# Substitutions in a minibinder against a PqqD family protein

The target was a PqqD family protein from the Terrabacteria group.

Target sequence: MKLSDEFILREVAGTYIVMPYGEKSVDFNSMITLNETGAFIWKKLEQNLPRSELVLALVSEYEVTEEQASEDVCRFFSKLKDAHMLD

Starting binder sequence: MSEAELRKKRLKGFKELVKEFDKASAELEAKYAEARAALKAAGKKKELKALNAKFRKQYAPIIKKQMAKFSKVMGKKVELIILNLLPDDNRKNQ

Backbone model:
Amino acid sequence: MKLSDEFILREVAGTYIVMPYGEKSVDFNSMITLNETGAFIWKKLEQNLPRSELVLALVSEYEVTEEQASEDVCRFFSKLKDAHMLD
Amino acid sequence: MSEAELRKKRLKGFKELVKEFDKASAELEAKYAEARAALKAAGKKKELKALNAKFRKQYAPIIKKQMAKFSKVMGKKVELIILNLLPDDNRKNQ
């Protein structure tokens, strides 16, 4: 599943909203909100960056240790998995 | 209704809901566009943040209505998932 084919991202006054939009996401029954940091990672996922590259992107852009960035990326994917967006 | 017909109906519904959302959001954005651009160009981050907060309050009912319409397309309650990572104030100075 390619996220950019199945979901559409919109910015609303400094908040970001993701909506299902594709044939493979027709069973998806959620809308997602992201803060600016979450949207930064979401956009990288749309480019198919692997988890290690996401961690490095966070460390490059934010005042965060590699350990904290790895933990946040892990939580991000865990929430996506619980929402059935990964498969 | 067959599984294939249901999926096709949902897909059409999703695409229409995005169009309706885009139209409603564009109308509201147009209301604030010049003020937002002026504050951004002047580097007035505090005032820009306040303008966005005011705009967000007017936008909240649009989002709520969209959620209700999405639930109708799905035939069940749609959930809002909040994925906030690091606080935005951890971002390195721009």
């Amino acid at each position: 599943m390619k996220l950019s084919d199945e979901f559409i991202l919109r910015e609303v006054a400094g908040t970001y909203i993701v909506m299902p939009y594709g044939e493979k996401s027709v069973d998806f029954n959620s809308m997602i909100t992201l803060n600016e940091t979450g949207a930064f990672i979401w956009k990288k996922l749309e480019q198919n960056l692997p988890r290690s590259e996401l961690v490095l992107a966070l460390v490059s852009e934010y005042e965060v240790t590699e350990e904290q960035a790895s933990e946040d990326v892990c939580r991000f994917f865990s929430k996506l998995k619980d929402a059935h967006m990964l498969d | 209704m067959s599984e294939a017909e249901l999926r096709k109906k949902r897909l059409k519904g999703f695409k229409e809901l995005v169009k309706e959302f885009d139209k409603a959001s564009a109308e509201l954005e147009a209301k604030y566009a010049e003020a937002r651009a002026a504050l951004k160009a002047a580097g007035k981050k505090k005032e820009l943040k306040a303008l966005n907060a005011k705009f967000r309050k007017q936008y909240a009912p649009i989002i709520k209505k969209q959620m209700a319409k999405f639930s109708k397309v799905m035939g069940k309650k749609v959930e809002l998932i909040i994925l906030n990572l690091l606080p935005d104030d951890n971002r390195k100075n721009q």

All structures and binding effects described here, however plausible, were computed rather than measured.

## Step 1: V18G

V18G was predicted to be strongly affinity-reducing. In the binder's first helix, V18 had rested against target I8, M19 and Y21. With glycine, the complex could not be modelled reliably, perhaps because glycine removes hydrophobic packing and destabilizes helices.

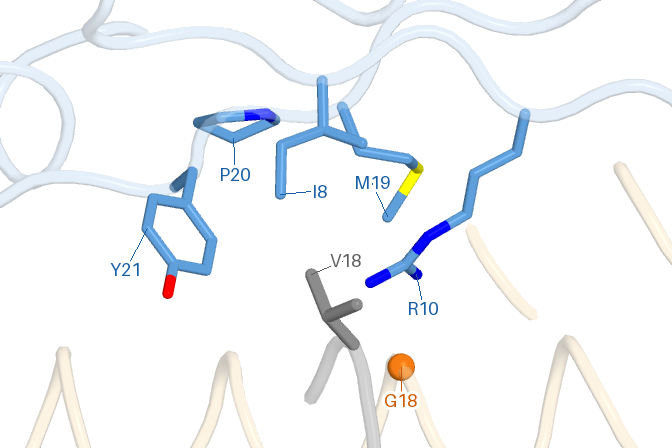
V18G near target I8, M19 and Y21, with the old side chain gray, the new residue orange and target residues blue. In every panel, a dashed line is a polar contact in that particular model; the discussion ignores those that don't recur across predictions.

## Step 2: L11T and V18F

Against L11T with V18F, the starting design held a large advantage in predicted binding. In helix 1, T11 only grazed target E23, whereas leucine had covered G22, E23 and V26. F18 kept valine's partners but may have crowded them. Neither substitution was tested alone.

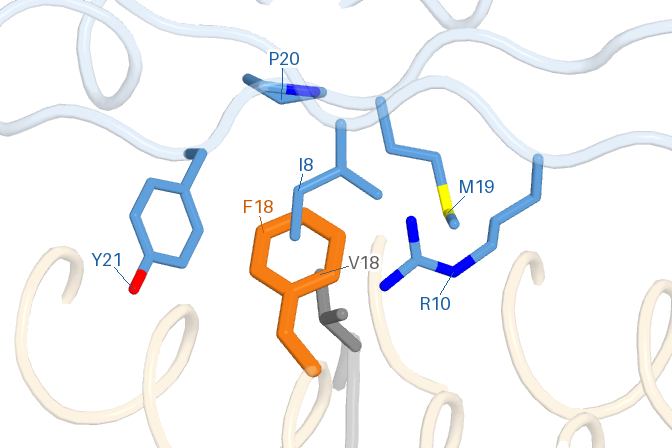
V18F beside target I8, M19 and Y21.

## Step 3: R10W and F14W

The R10W/F14W variant's modelled grip was looser than before. In helix 1, binder W10 gave up arginine's salt bridge to target D27 and its contact with V26. Binder W14 hydrogen-bonded to the target P20 backbone but also left V26. Either change could have been responsible.

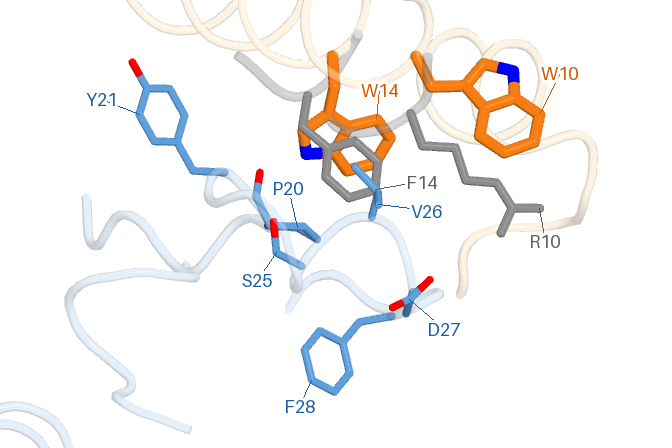
R10W and F14W near target P20, V26 and D27.

## Step 4: E29A

The binder with E29A was predicted to match the current lead, still the starting design. Neither side chain at this helix 1 position touched the target consistently, which probably explains the tolerance.

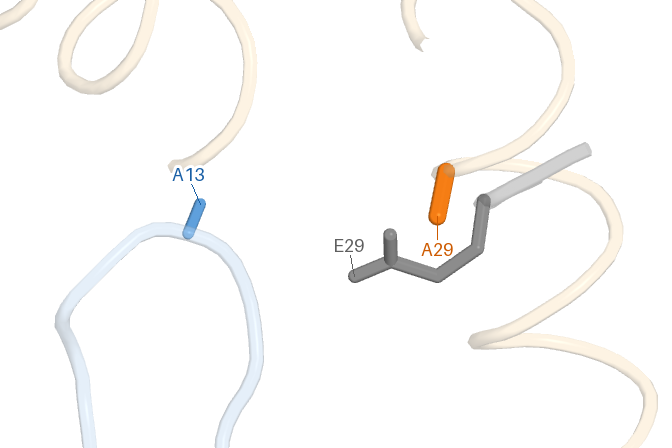
E29A near target A13.

## Step 5: K15A

With K15A, predicted binding deteriorated. K15 in helix 1 had lain against target Y21 and hydrogen-bonded to its backbone; alanine scarcely reached it. Because that bond also disappeared in step 4 without penalty, lost packing was the likelier cause.

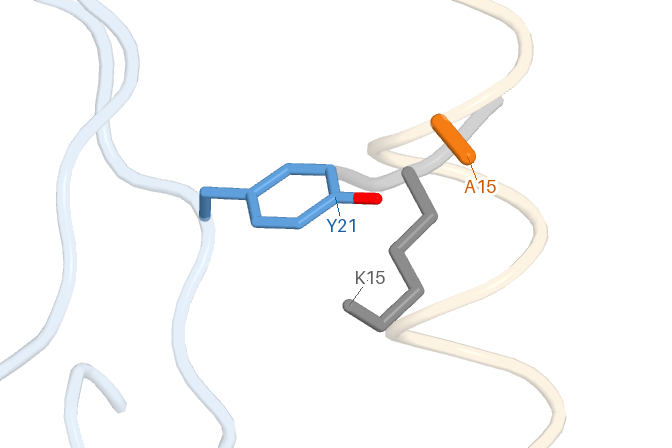
K15A beside target Y21.

## Step 6: V18Y

V18Y was expected to make a far poorer binder. Valine's fit against target I8, M19 and Y21 gave way to an uncertain binding arrangement. Together with the glycine and phenylalanine variants, this suggested a site suited to a compact hydrophobic side chain.

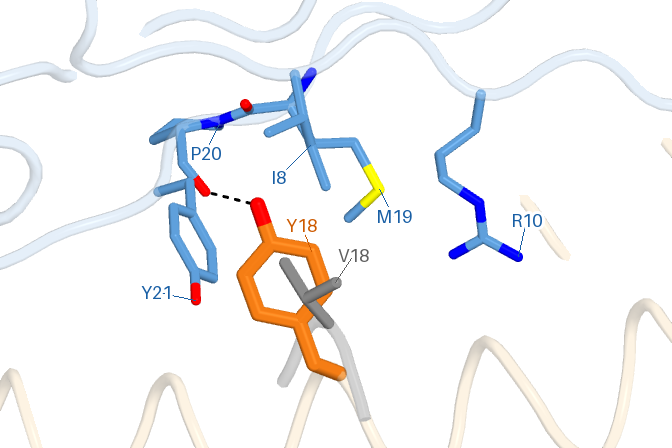
V18Y near target I8, M19 and Y21.

## Step 7: I81K

I81K was computed to be affinity-reducing. Lysine preserved the binder strand's backbone pairing with target M31 and T33 and still touched S30 and I32. The cost may have come from placing a charge beside nonpolar I32 and losing a strand-favoring, branched residue.

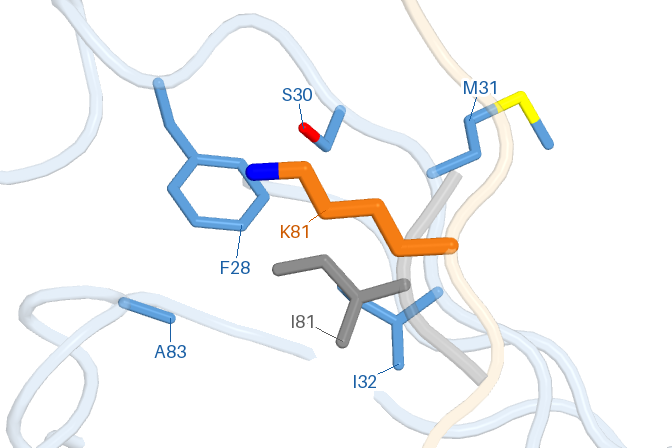
I81K alongside target S30, M31 and I32.

## Step 8: F14Y

F14Y had the advantage over the starting design in predicted binding and became the current lead. Phenylalanine in helix 1 had touched target P20 and V26; tyrosine reached M19, P20, S25 and F28 and hydrogen-bonded to the P20 backbone. Tryptophan had also made that bond in step 3, so ring shape may have mattered too, although R10W confounded the comparison.

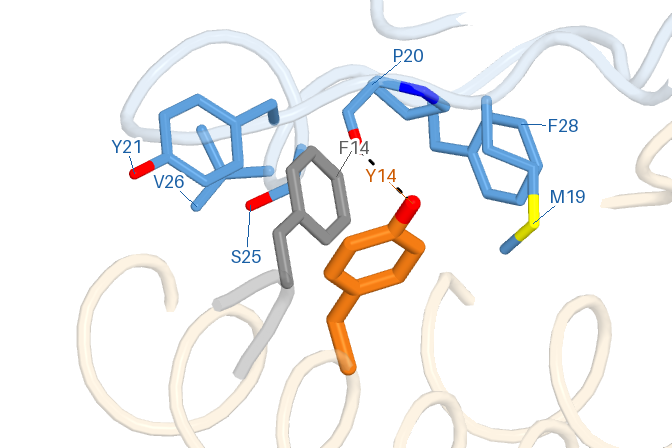
F14Y among target M19, P20, S25, V26 and F28.

## Step 9: V78I

The V78I variant's predicted grip was no tighter or looser than before, and valine was kept. This loop residue, just before the binder strand, stayed against target N29 and S30 but lost F28. The extra carbon offered no apparent benefit.

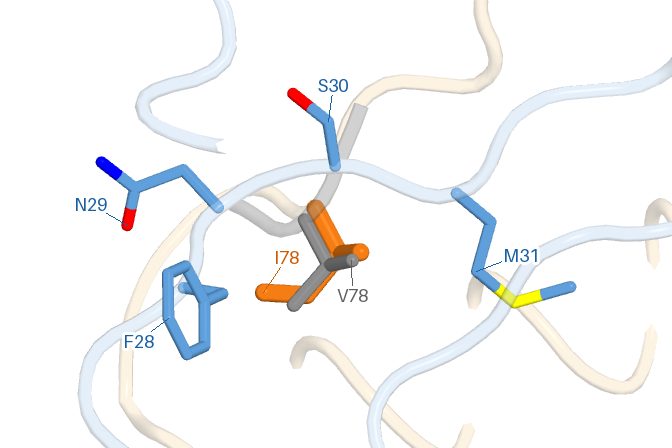
V78I beside target F28, N29 and S30.

## Step 10: F55I

The binder with F55I was predicted to outbind the current lead and replaced it. In helix 2, isoleucine kept target A13 but lost V12, which does not itself explain the gain. Binder K15 and V18 regained contact with target Y21 and M19, respectively, so the smaller residue may have let the helices settle differently.

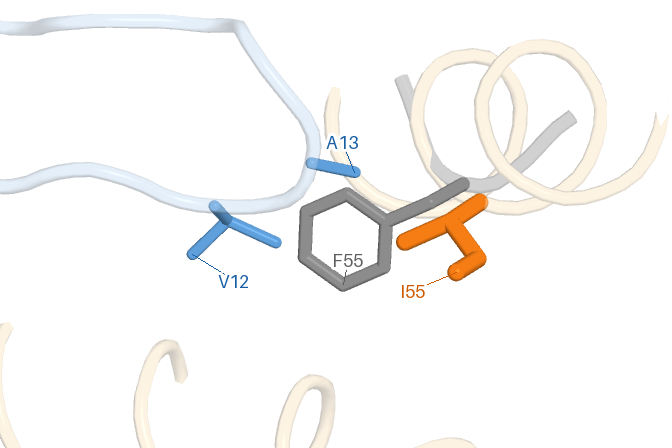
F55I near target V12 and A13, with the old binder superimposed on the new pose.

## Step 11: K15R

With K15R, predicted binding held steady, and lysine was retained. Arginine still lay against target Y21 and added hydrogen bonds to the Y21 and G22 backbone. As with K15A, reaching Y21 seemed to matter more than hydrogen bonding.

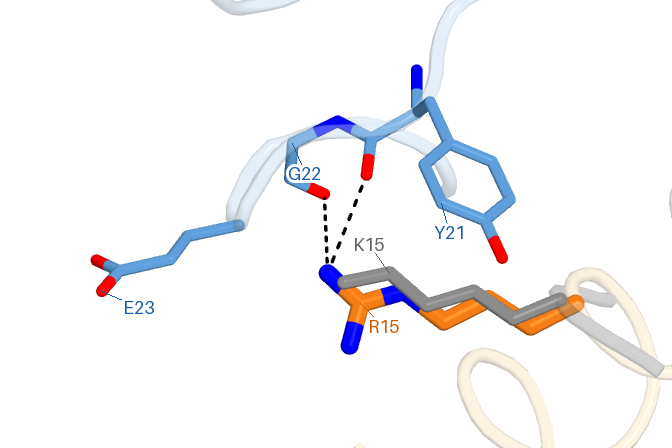
K15R near target Y21, G22 and E23.

## Step 12: L83Q

L83Q was expected to give a poorer binder than the current lead. From the loop after the binder strand, leucine had nestled among target I32, L34, F76, K79 and L80. Glutamine kept the backbone bond to target T33 but lost I32 and L80, its amide probably ill-suited to this largely hydrophobic patch.

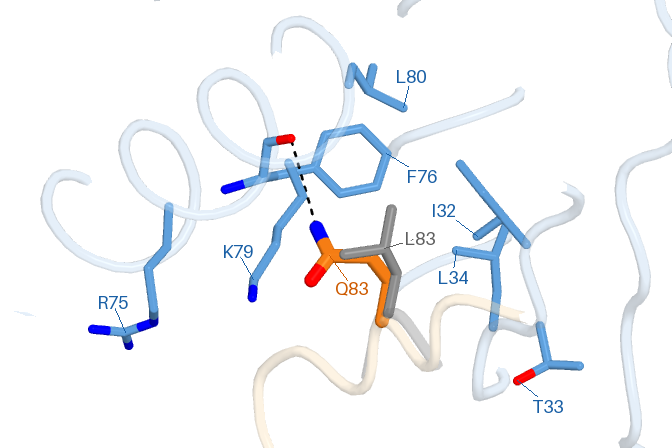
L83Q among target I32, L34, F76, K79 and L80.

## Step 13: L28Y and I55M

Together, L28Y and I55M were predicted to be strongly affinity-reducing. In helix 1, position 28 exchanged target V12 for A13, which position 55 continued to touch. Binder K15 and V18 both lost target Y21. Added bulk near the target's A13 loop may have displaced helix 1, but the two effects were not separated.

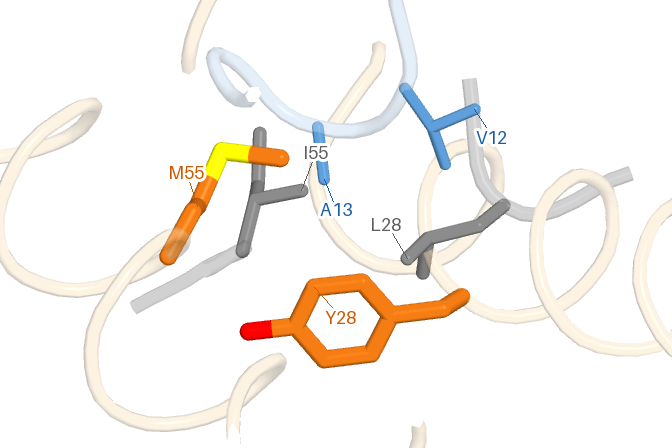
L28Y and I55M near target V12 and A13.

## Step 14: L85Q

L85Q tied with the current lead in predicted binding and was not adopted. Glutamine in this binder loop retained leucine's contacts with target T37, G38, I41, D72 and F76 and added hydrogen bonds to D72. Binder N84 lost its hold on target N35, possibly offsetting that gain.

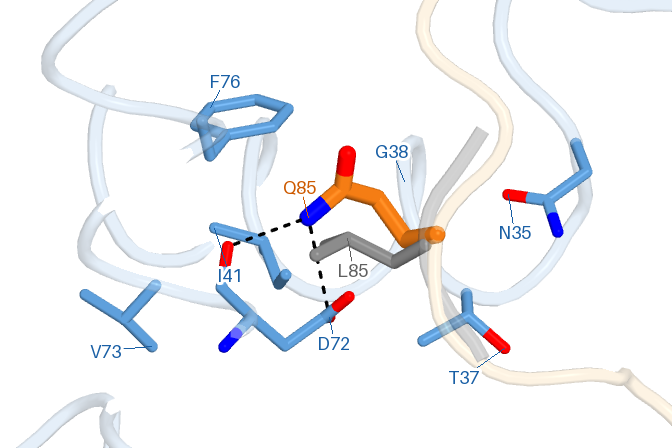
L85Q near target N35, T37, I41, D72 and F76.

## Step 15: M67V and F70V

The M67V/F70V variant's modelled grip was far tighter than before, making it the current lead. In helix 2, V67 now only brushed target M31, while V70 kept M31 but lost M19. Binder F21, R56 and I63 gained packing against target R10, A13 and T33, respectively. Smaller side chains may have let the helices seat better, though neither substitution could be credited alone.

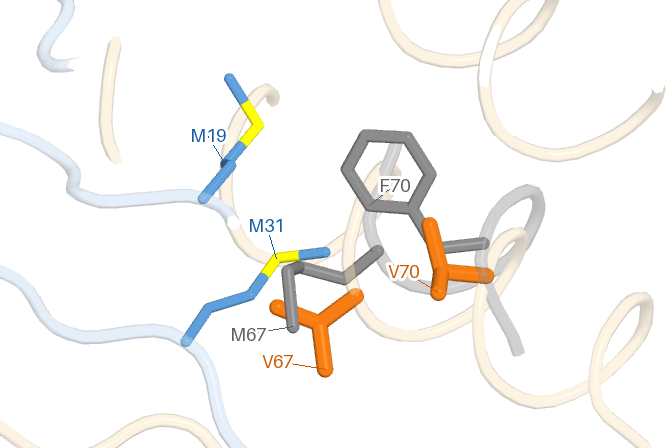
M67V and F70V near target M19 and M31.

## Step 16: L83V

The binder with L83V was predicted to match the current lead, which stayed in place. Valine lost target F76 but kept I32, L34, K79 and the backbone bond to T33. Set beside L83Q, this suggested that nonpolar character mattered more than length.

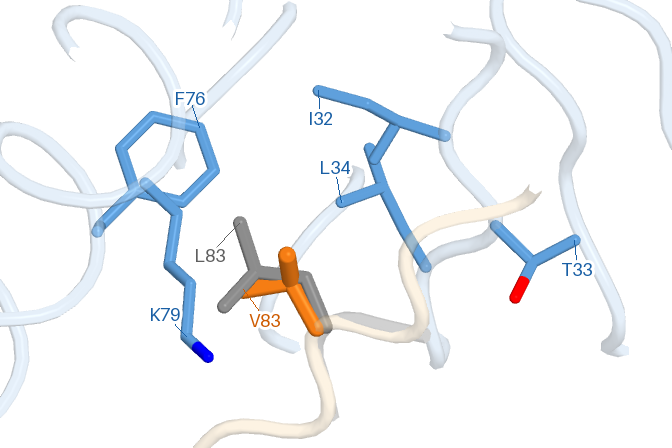
L83V among target I32, L34, F76 and K79.

## Step 17: N52G

With N52G, computed binding held steady, and asparagine was kept. Glycine in helix 2 nearly abolished this position's contact with target A13, implying that the contact contributed little.

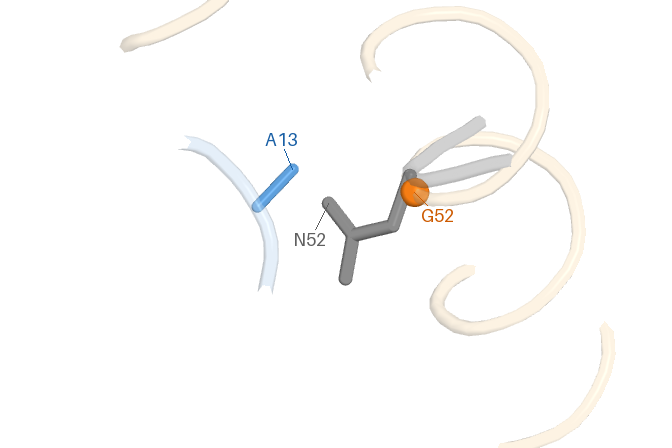
N52G near target A13.

## Final design and target preferences

The best design carried F14Y, F55I, M67V and F70V. It was predicted to bind far better than the starting design, through a confidently modelled interface.

Final binder sequence: MSEAELRKKRLKGYKELVKEFDKASAELEAKYAEARAALKAAGKKKELKALNAKIRKQYAPIIKKQVAKVSKVMGKKVELIILNLLPDDNRKNQ

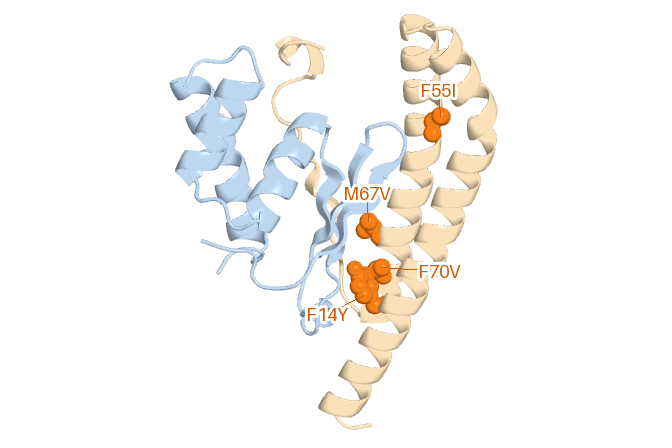
The final complex, with the target pale blue, the binder pale orange and side chains that differ from the start as orange spheres.

Along binder helix 1, the predictions favored tyrosine at 14 to engage target P20, a long side chain such as lysine or arginine at 15 to reach target Y21, and compact valine at 18. Glycine or tyrosine at 18 was strongly disfavored. In helix 2, they favored modest aliphatic residues: isoleucine at 55 beside target A13, and the valine pair at 67 and 70 near target M31.

The binder strand at 79–81 paired with the target backbone and was followed by a hydrophobic anchor at 83. Here the predictions favored isoleucine over lysine at 81, and leucine or valine over glutamine at 83. Binder positions 29, 52, 78 and 85 tolerated the substitutions tried, and extra hydrogen bonds at 15 or 85 brought no predicted gain. Overall, the models favored closely fitted nonpolar packing and argued against excess bulk on the helices or polar groups beside target I32.